# Mutations in a minibinder against a *Streptomyces* pentapeptide repeat protein

Target, a pentapeptide repeat-containing protein or one domain of it: MRAGLRRIQAAGAHFDDTYLTRAEMEDARLRRASLIRAGLPGAVLRGADLREADLRDADLTGADFTGAKNLLTAGFNGAVLKNTRELPS

Starting binder, 74 residues: MDLDKFEDVIEKFSFKHKVAAFLEESGPDLIAFGFFLPDGGFFPLRTVPAKDLSEEKLKKELEEIYKDYKKKKQ

Predicted complex (target, then binder):
């Protein structure tokens, strides 16, 4: 399983139901990406651009959103937010 | 290296085929691209010199990768 995804250009990516445990996605470009029901426990999303990204029902347990951009435009309904960094609890 | 210039091609490809296409820097002056598999891996990955990659070439290469992927899944 690959962990090094820093600074990738993945706009519009269809990550639904994808398993990205502990993915290193620092500064990743994820505008309009769909991550519905994605598994992202422990993922590092520091500085990632999540404009209009869809994270409904995603597992974000322990994920780090420090410095992530455009979070107010992203959808988190139903997501697991336990122990996240820099998301409202 | 400026991966933002490929945003439109990547986004449209991912929307069209419902896949997670991406580009990344791969060492000095190299760009790698492909799309993710559901288990968090990706395959196949192509790597080219950044100077040789245009939006038109990226679109063509991604379609070739997708065609091969569909043959293996059908």
């Amino acid at each position: 399983m690959r962990a090094g995804l820093r600074r990738i250009q993945a706009a519009g990516a269809h990550f639904d139901d994808t398993y990205l445990t502990r993915a290193e996605m620092e500064d990743a470009r994820l505008r309009r990406a769909s991550l519905i029901r994605a598994g992202l426990p422990g993922a590092v999303l520091r500085g990632a651009d999540l404009r209009e990204a869809d994270l409904r029902d995603a597992d974000l347990t322990g994920a780090d959103f420090t410095g992530a951009k455009n979070l107010l435009t992203a959808g988190f309904n139903g997501a697991v937010l336990k122990n996240t960094r820099e998301l409202p609890s | 290296m400026d991966l933002d210039k490929f945003e439109d091609v990547i986004e449209k490809f991912s929307f069209k085929h419902k896949v997670a296409a991406f580009l990344e820097e791969s060492g000095p002056d190299l760009i790698a691209f492909g799309f993710f598999l559901p288990d968090g891996g990706f395959f196949p990955l192509r790597t080219v010199p950044a100077k040789d990659l245009s939006e038109e070439k990226l679109k063509k290469e991604l379609e070739e990768i997708y065609k091969d992927y569909k043959k293996k899944k059908q």

The site lay in loops near the target's N-terminus. The binder's first helix ran along target Q9 to G12, setting acidic side chains against target R29 and R32. Binder V19 and L23 formed backbone hydrogen bonds with target H14 and Q9, while binder F22 and F36 covered a hydrophobic patch including target L5, I8 and F15. All structures and effects on binding described here were computed rather than measured. Residues belong to the binder unless marked as the target's.

## F15→D, E24→D and G40→F

In silico, F15→D, E24→D and G40→F lowered affinity relative to the starting design. D15 gave up the phenylalanine's packing on target G12, and F40 found no steady partner. D24 settled against target I8, but the salt bridge from E25 to target R7 disappeared. The losses probably outweighed that gain, and the starting design was kept.

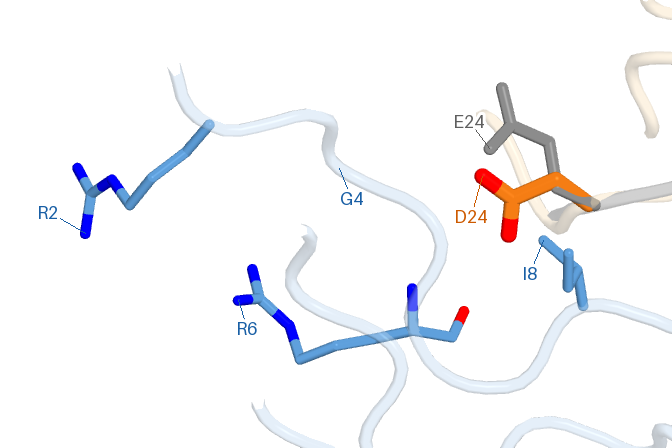
E24→D beside target R2, G4, R6 and I8, with the old side chain gray, the new one orange and target residues blue. In every panel, a dashed line is a polar contact in that particular model; the text follows the consensus of the predictions, so the two can differ.

## K18→R and F36→I

With K18→R and F36→I, the binder's affinity was predicted to rise, and this became the best design so far. Both positions kept their partners, R18 lying on target H14 and I36 on target L5 and F15. Nearby contacts shifted both ways, with F42 now reaching target L5. The smaller isoleucine may have let the hydrophobic surfaces fit more closely, though neither mutation was tested alone.

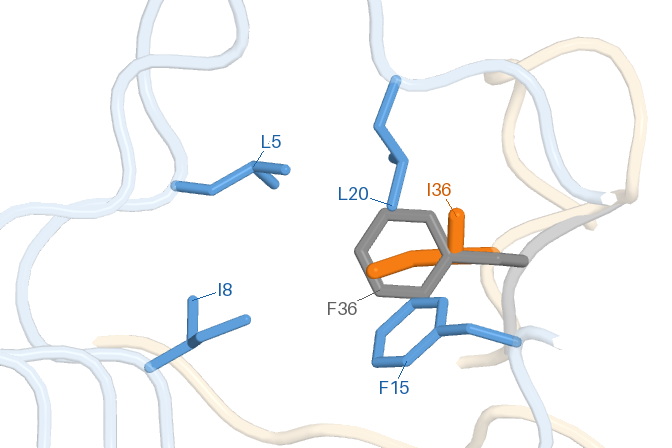
F36→I among target L5, I8, F15 and L20.

## I10→S, P38→L and D39→W

The binder with I10→S, P38→L and D39→W was a far weaker predicted hit and was dropped. No reliable binding mode emerged. I10 had packed on target Q9 and A11, a surface that a small polar serine would cover poorly. The loop mutations might also have disturbed the backbone hydrogen bond from position 38 to target Y19.

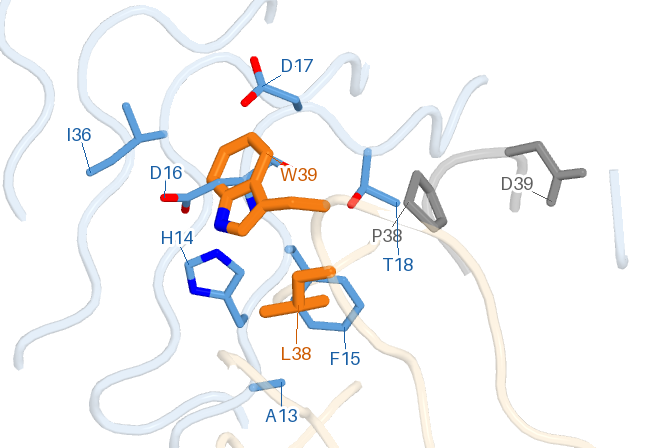
P38→L and D39→W, laid onto the earlier design's pose, near target A13 to T18.

## S14→Q and P38→G

S14→Q and P38→G rendered the binder much less potent in the model, which could not place it with confidence. S14 had lightly touched target A11 to H14, where glutamine may be too long. Glycine could also have loosened the loop bonded to target Y19. Neither mutation was retained.

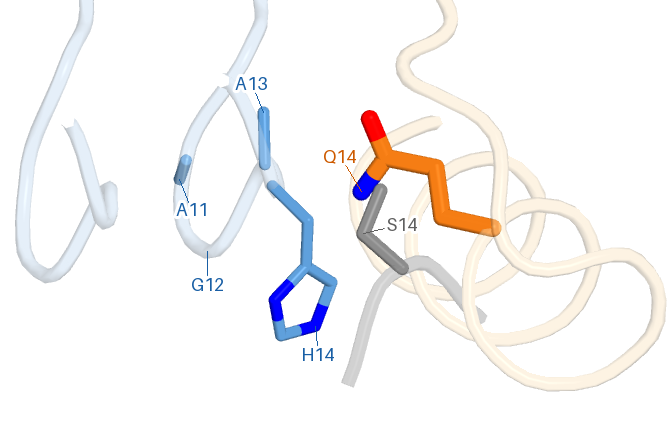
S14→Q facing target A11, G12, A13 and H14.

## S14→G, G40→A and F42→L

When S14→G, G40→A and F42→L were introduced, predicted binding weakened sharply and no dependable complex remained. Glycine tends to destabilize a helix, alanine added bulk near target Y19, and leucine replaced a ring that had rested on target R2 and L5. Their contributions could not be separated, and all were discarded.

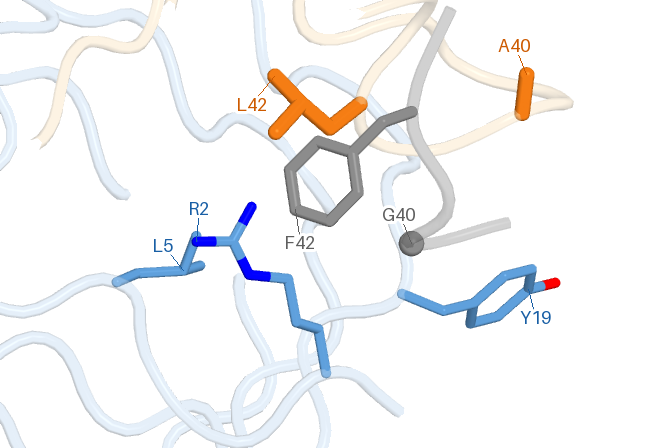
F42→L and G40→A, laid onto the earlier design's pose, with target R2, L5 and Y19.

## M1→P, L30→E and P44→G

Calculation indicated that M1→P, L30→E and P44→G should raise affinity, and they were carried forward. None of these positions touched the target steadily before or after, so the contacts did not explain the gain.

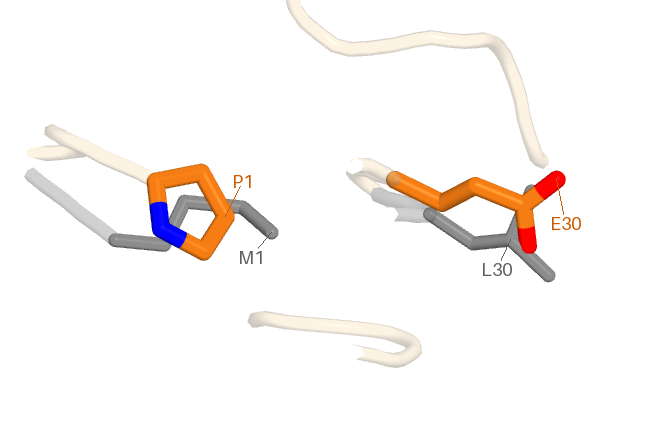
M1→P and L30→E, with no target residue close enough to be drawn.

## S14→N, E24→Q and P38→K

Once the binder carried S14→N, E24→Q and P38→K, its computed affinity rose, making it the best design so far. N14 turned a glancing contact into a hydrogen bond to the backbone of target A11 and packing on target G12 and A13. Q24 exchanged a salt bridge with target R2 for hydrogen bonds to the backbone of target G4 and R6, and packed on target I8. K38 kept the bond to target Y19 and added one to the backbone of target D16.

Loops often leave backbone groups exposed, and all three new side chains could donate hydrogen bonds to them. This plausibly accounted for their joint benefit.

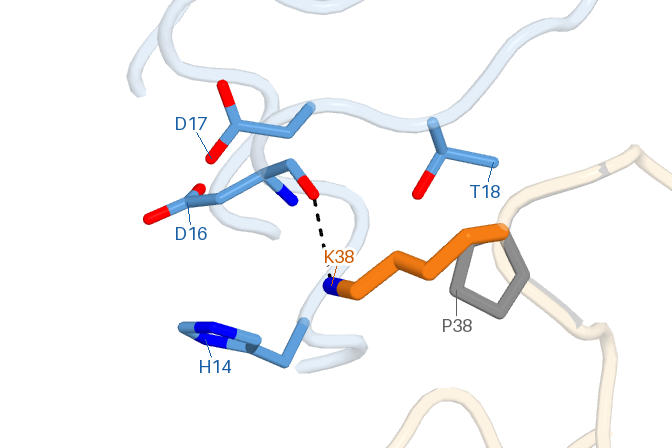
P38→K alongside target H14, D16, D17 and T18.

## D4→E and F15→R

The binder with D4→E and F15→R was a comparable predicted hit and was not adopted. E4 preserved the salt bridge with target R29 and added packing there. R15 lost the ring's contacts with target G12 and R32 and brought a like charge near the latter. These effects may have offset each other.

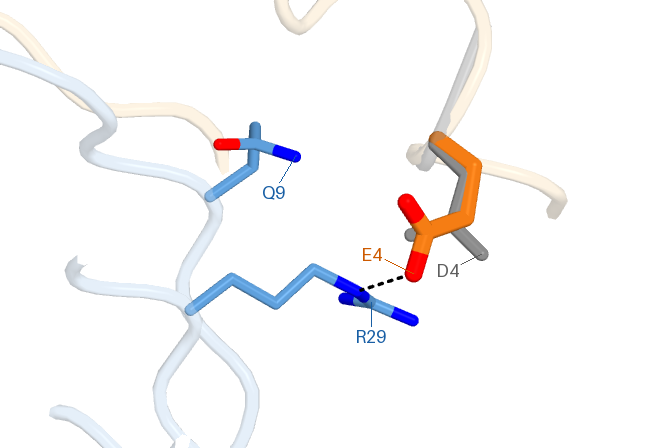
D4→E near target Q9 and R29.

## D4→S, E7→A and R18→K

D4→S, E7→A and R18→K made the binder neither more nor less potent in the model, and were not kept. The shorter residues at 4 and 7 lost their salt bridges with target R29 and R31, while K18 still packed on target H14. Those ion pairs appeared dispensable, perhaps because water competes well for surface charges.

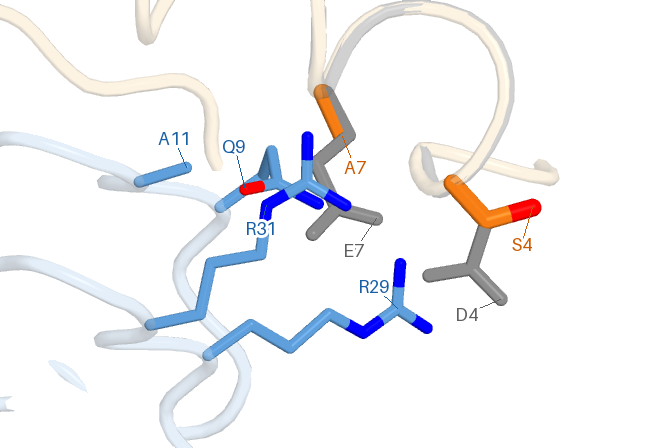
E7→A and D4→S opposite target Q9, A11, R29 and R31.

## R18→Q, F22→L and K38→L

Introducing R18→Q, F22→L and K38→L left predicted binding essentially unchanged, so the best design so far stood. Q18 added a hydrogen bond to target H14, and L22 covered target A10 as well as I8. L38 traded the bond to target D16 for packing on target D17, while I36 lost target L5. Leucine at 38 was thus tolerable here, suggesting that it had not by itself caused the earlier collapse.

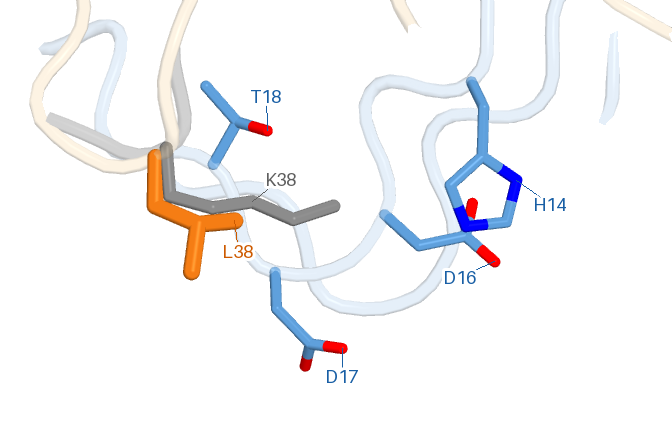
K38→L beside target H14, D16, D17 and T18.

## L3→E, I10→M and N14→Y

In silico, L3→E, I10→M and N14→Y greatly lowered affinity, left no credible binding mode and were rejected. L3 and I10 had both packed on target Q9. Tyrosine was probably too bulky for the place where N14 met the backbone of target A11, although the other mutations may have contributed.

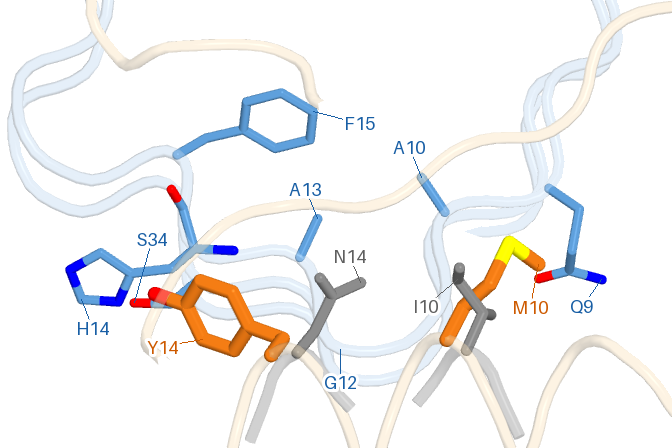
N14→Y and I10→M, laid onto the earlier design's pose, near target Q9, A10 and G12 to F15.

## E11→V, E25→P and F42→L

With E11→V, E25→P and F42→L, affinity was expected to hold steady, and the set was not adopted. V11 still packed on target A11 but lost the salt bridges with target R31 and R32. P25 replaced its ion pair with target R7 by packing, and L42 only grazed target L5. New packing by E7 and F22 may have compensated.

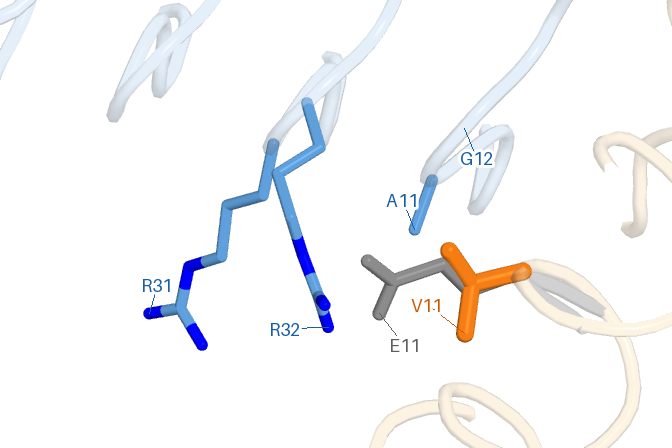
E11→V facing target A11, G12, R31 and R32.

## F22→V, E25→Y and G40→L

The binder with F22→V, E25→Y and G40→L was a weaker predicted hit and was set aside. V22 touched target A10 instead of I8, and Y25 lost the salt bridge with target R7. L40 packed on target M1, A3, Y19 and L20, yet K38 lost its bond to target D16 and F42 left target L5. Bulk at 40 may have displaced its neighbours.

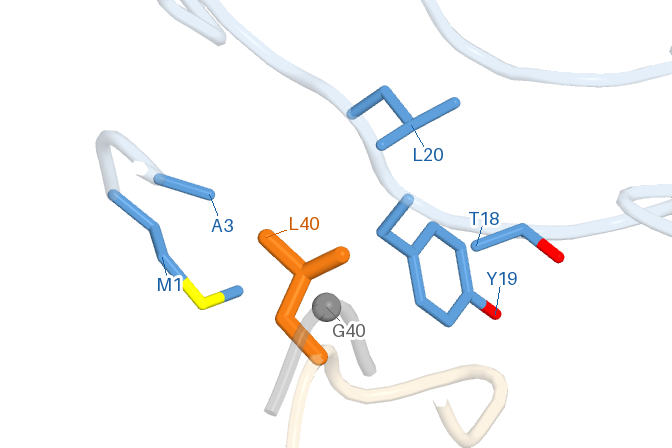
G40→L among target M1, A3, T18, Y19 and L20.

## E7→P, E11→Q and K38→E

E7→P, E11→Q and K38→E rendered the binder less potent in the model and were discarded. Positions 7 and 11 lost their salt bridges with target R31 and R32. Proline may also have distorted the helix, since L3 and I10 both left target Q9. E38 could not donate lysine's hydrogen bond and placed an acid near target D16 and D17.

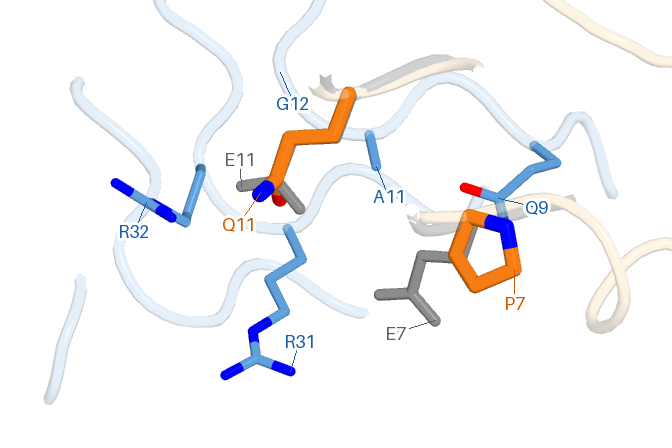
E11→Q and E7→P opposite target Q9, A11, G12, R31 and R32.

## E7→A, R18→K and K38→P

When E7→A, R18→K and K38→P were introduced, computed binding was much the same, and nothing was carried forward. A7 again gave up the salt bridge with target R31, and K18 stayed on target H14. P38 lost the bond to target D16 but kept that to target Y19, suggesting that lysine's extra bond was not essential.

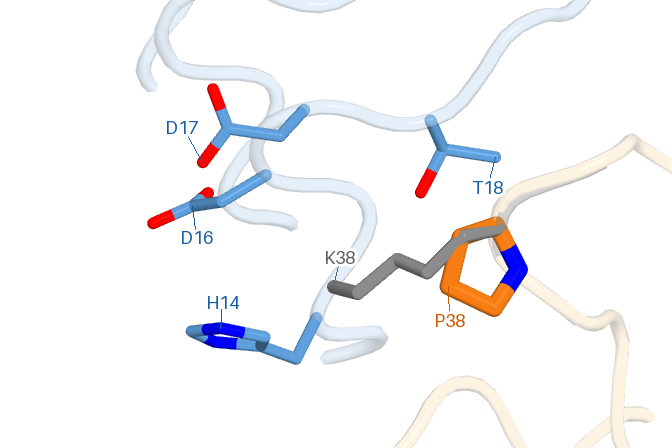
K38→P next to target H14, D16, D17 and T18.

## F15→E, F22→M and L23→H

According to the calculation, F15→E, F22→M and L23→H should lower affinity, so they were not retained. E15 only brushed target G12 and R32, and M22 touched target A10 in place of I8. H23 preserved both the backbone bond and the packing with target Q9, making the lost contacts at 15 and 22 the likelier causes.

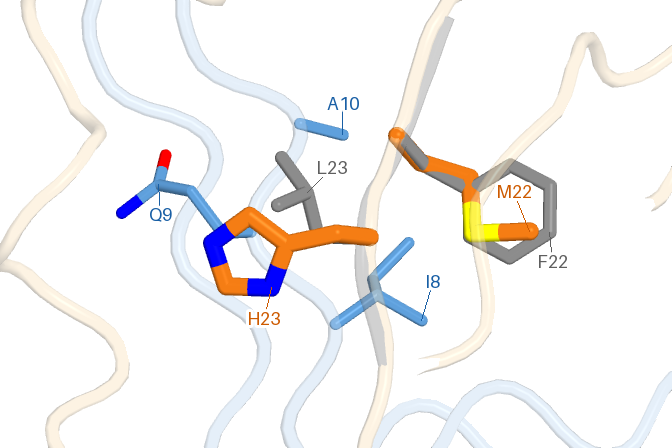
L23→H and F22→M along target I8, Q9 and A10.

## L3→F, K38→E and D39→N

For the binder carrying L3→F, K38→E and D39→N, predicted affinity fell, and the set was rejected. Packing on target Q9 faded at position 3 and was lost by I10 and L23. N39, like the aspartate, merely skimmed target Y19. E38 again lacked the bond to target D16 and may have been repelled by the nearby acids.

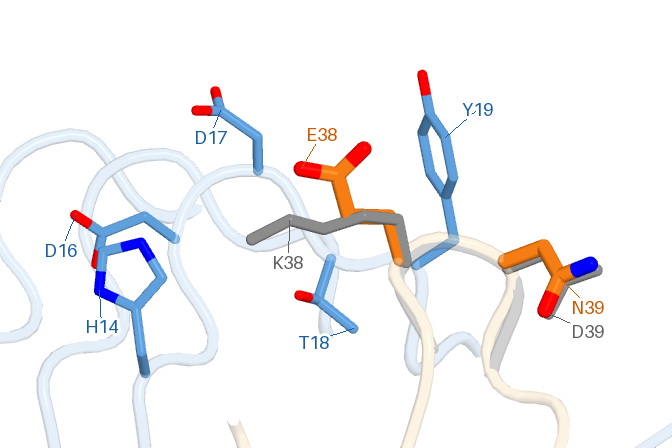
K38→E and D39→N near target H14 and D16 to Y19.

## The final design and what the target favors

The best design overall was the one completed by S14→N, E24→Q and P38→K: PDLDKFEDVIEKFNFKHRVAAFLQESGPDEIAFGFILKDGGFFGLRTVPAKDLSEEKLKKELEEIYKDYKKKKQ

It also carried K18→R, F36→I, M1→P, L30→E and P44→G. Its interface was modelled with confidence, and its predicted binding was far better than that of the starting design.

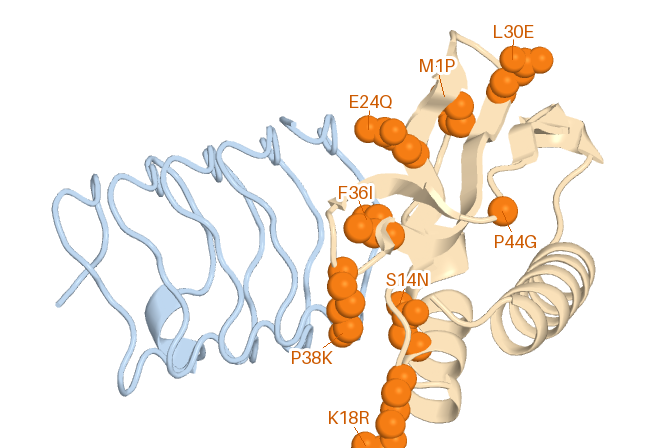
The final complex, with the target pale blue, the binder pale orange and side chains that differ from the start as orange spheres.

The predictions favored a binder that pairs with the target's loop backbone, through the main chain at positions 19, 23 and 38 and the side-chain amides of N14 and Q24. They also favored hydrophobic cover, from L3 and I10 on target Q9, phenylalanine or leucine at 22 on target I8, and I36 on target L5 and F15. Position 18 accepted arginine, lysine or glutamine against target H14, and the salt bridges from positions 4, 7, 11 and 25 could be lost a few at a time.

Because mutations came in groups, the warnings remain inferences. The predictions disfavored replacing I10, putting glycine or a residue larger than asparagine at 14, and enlarging G40. They also argued against proline at 7, valine or methionine at 22, and an acid at 15 or 38, the last lying beside target D16 and D17.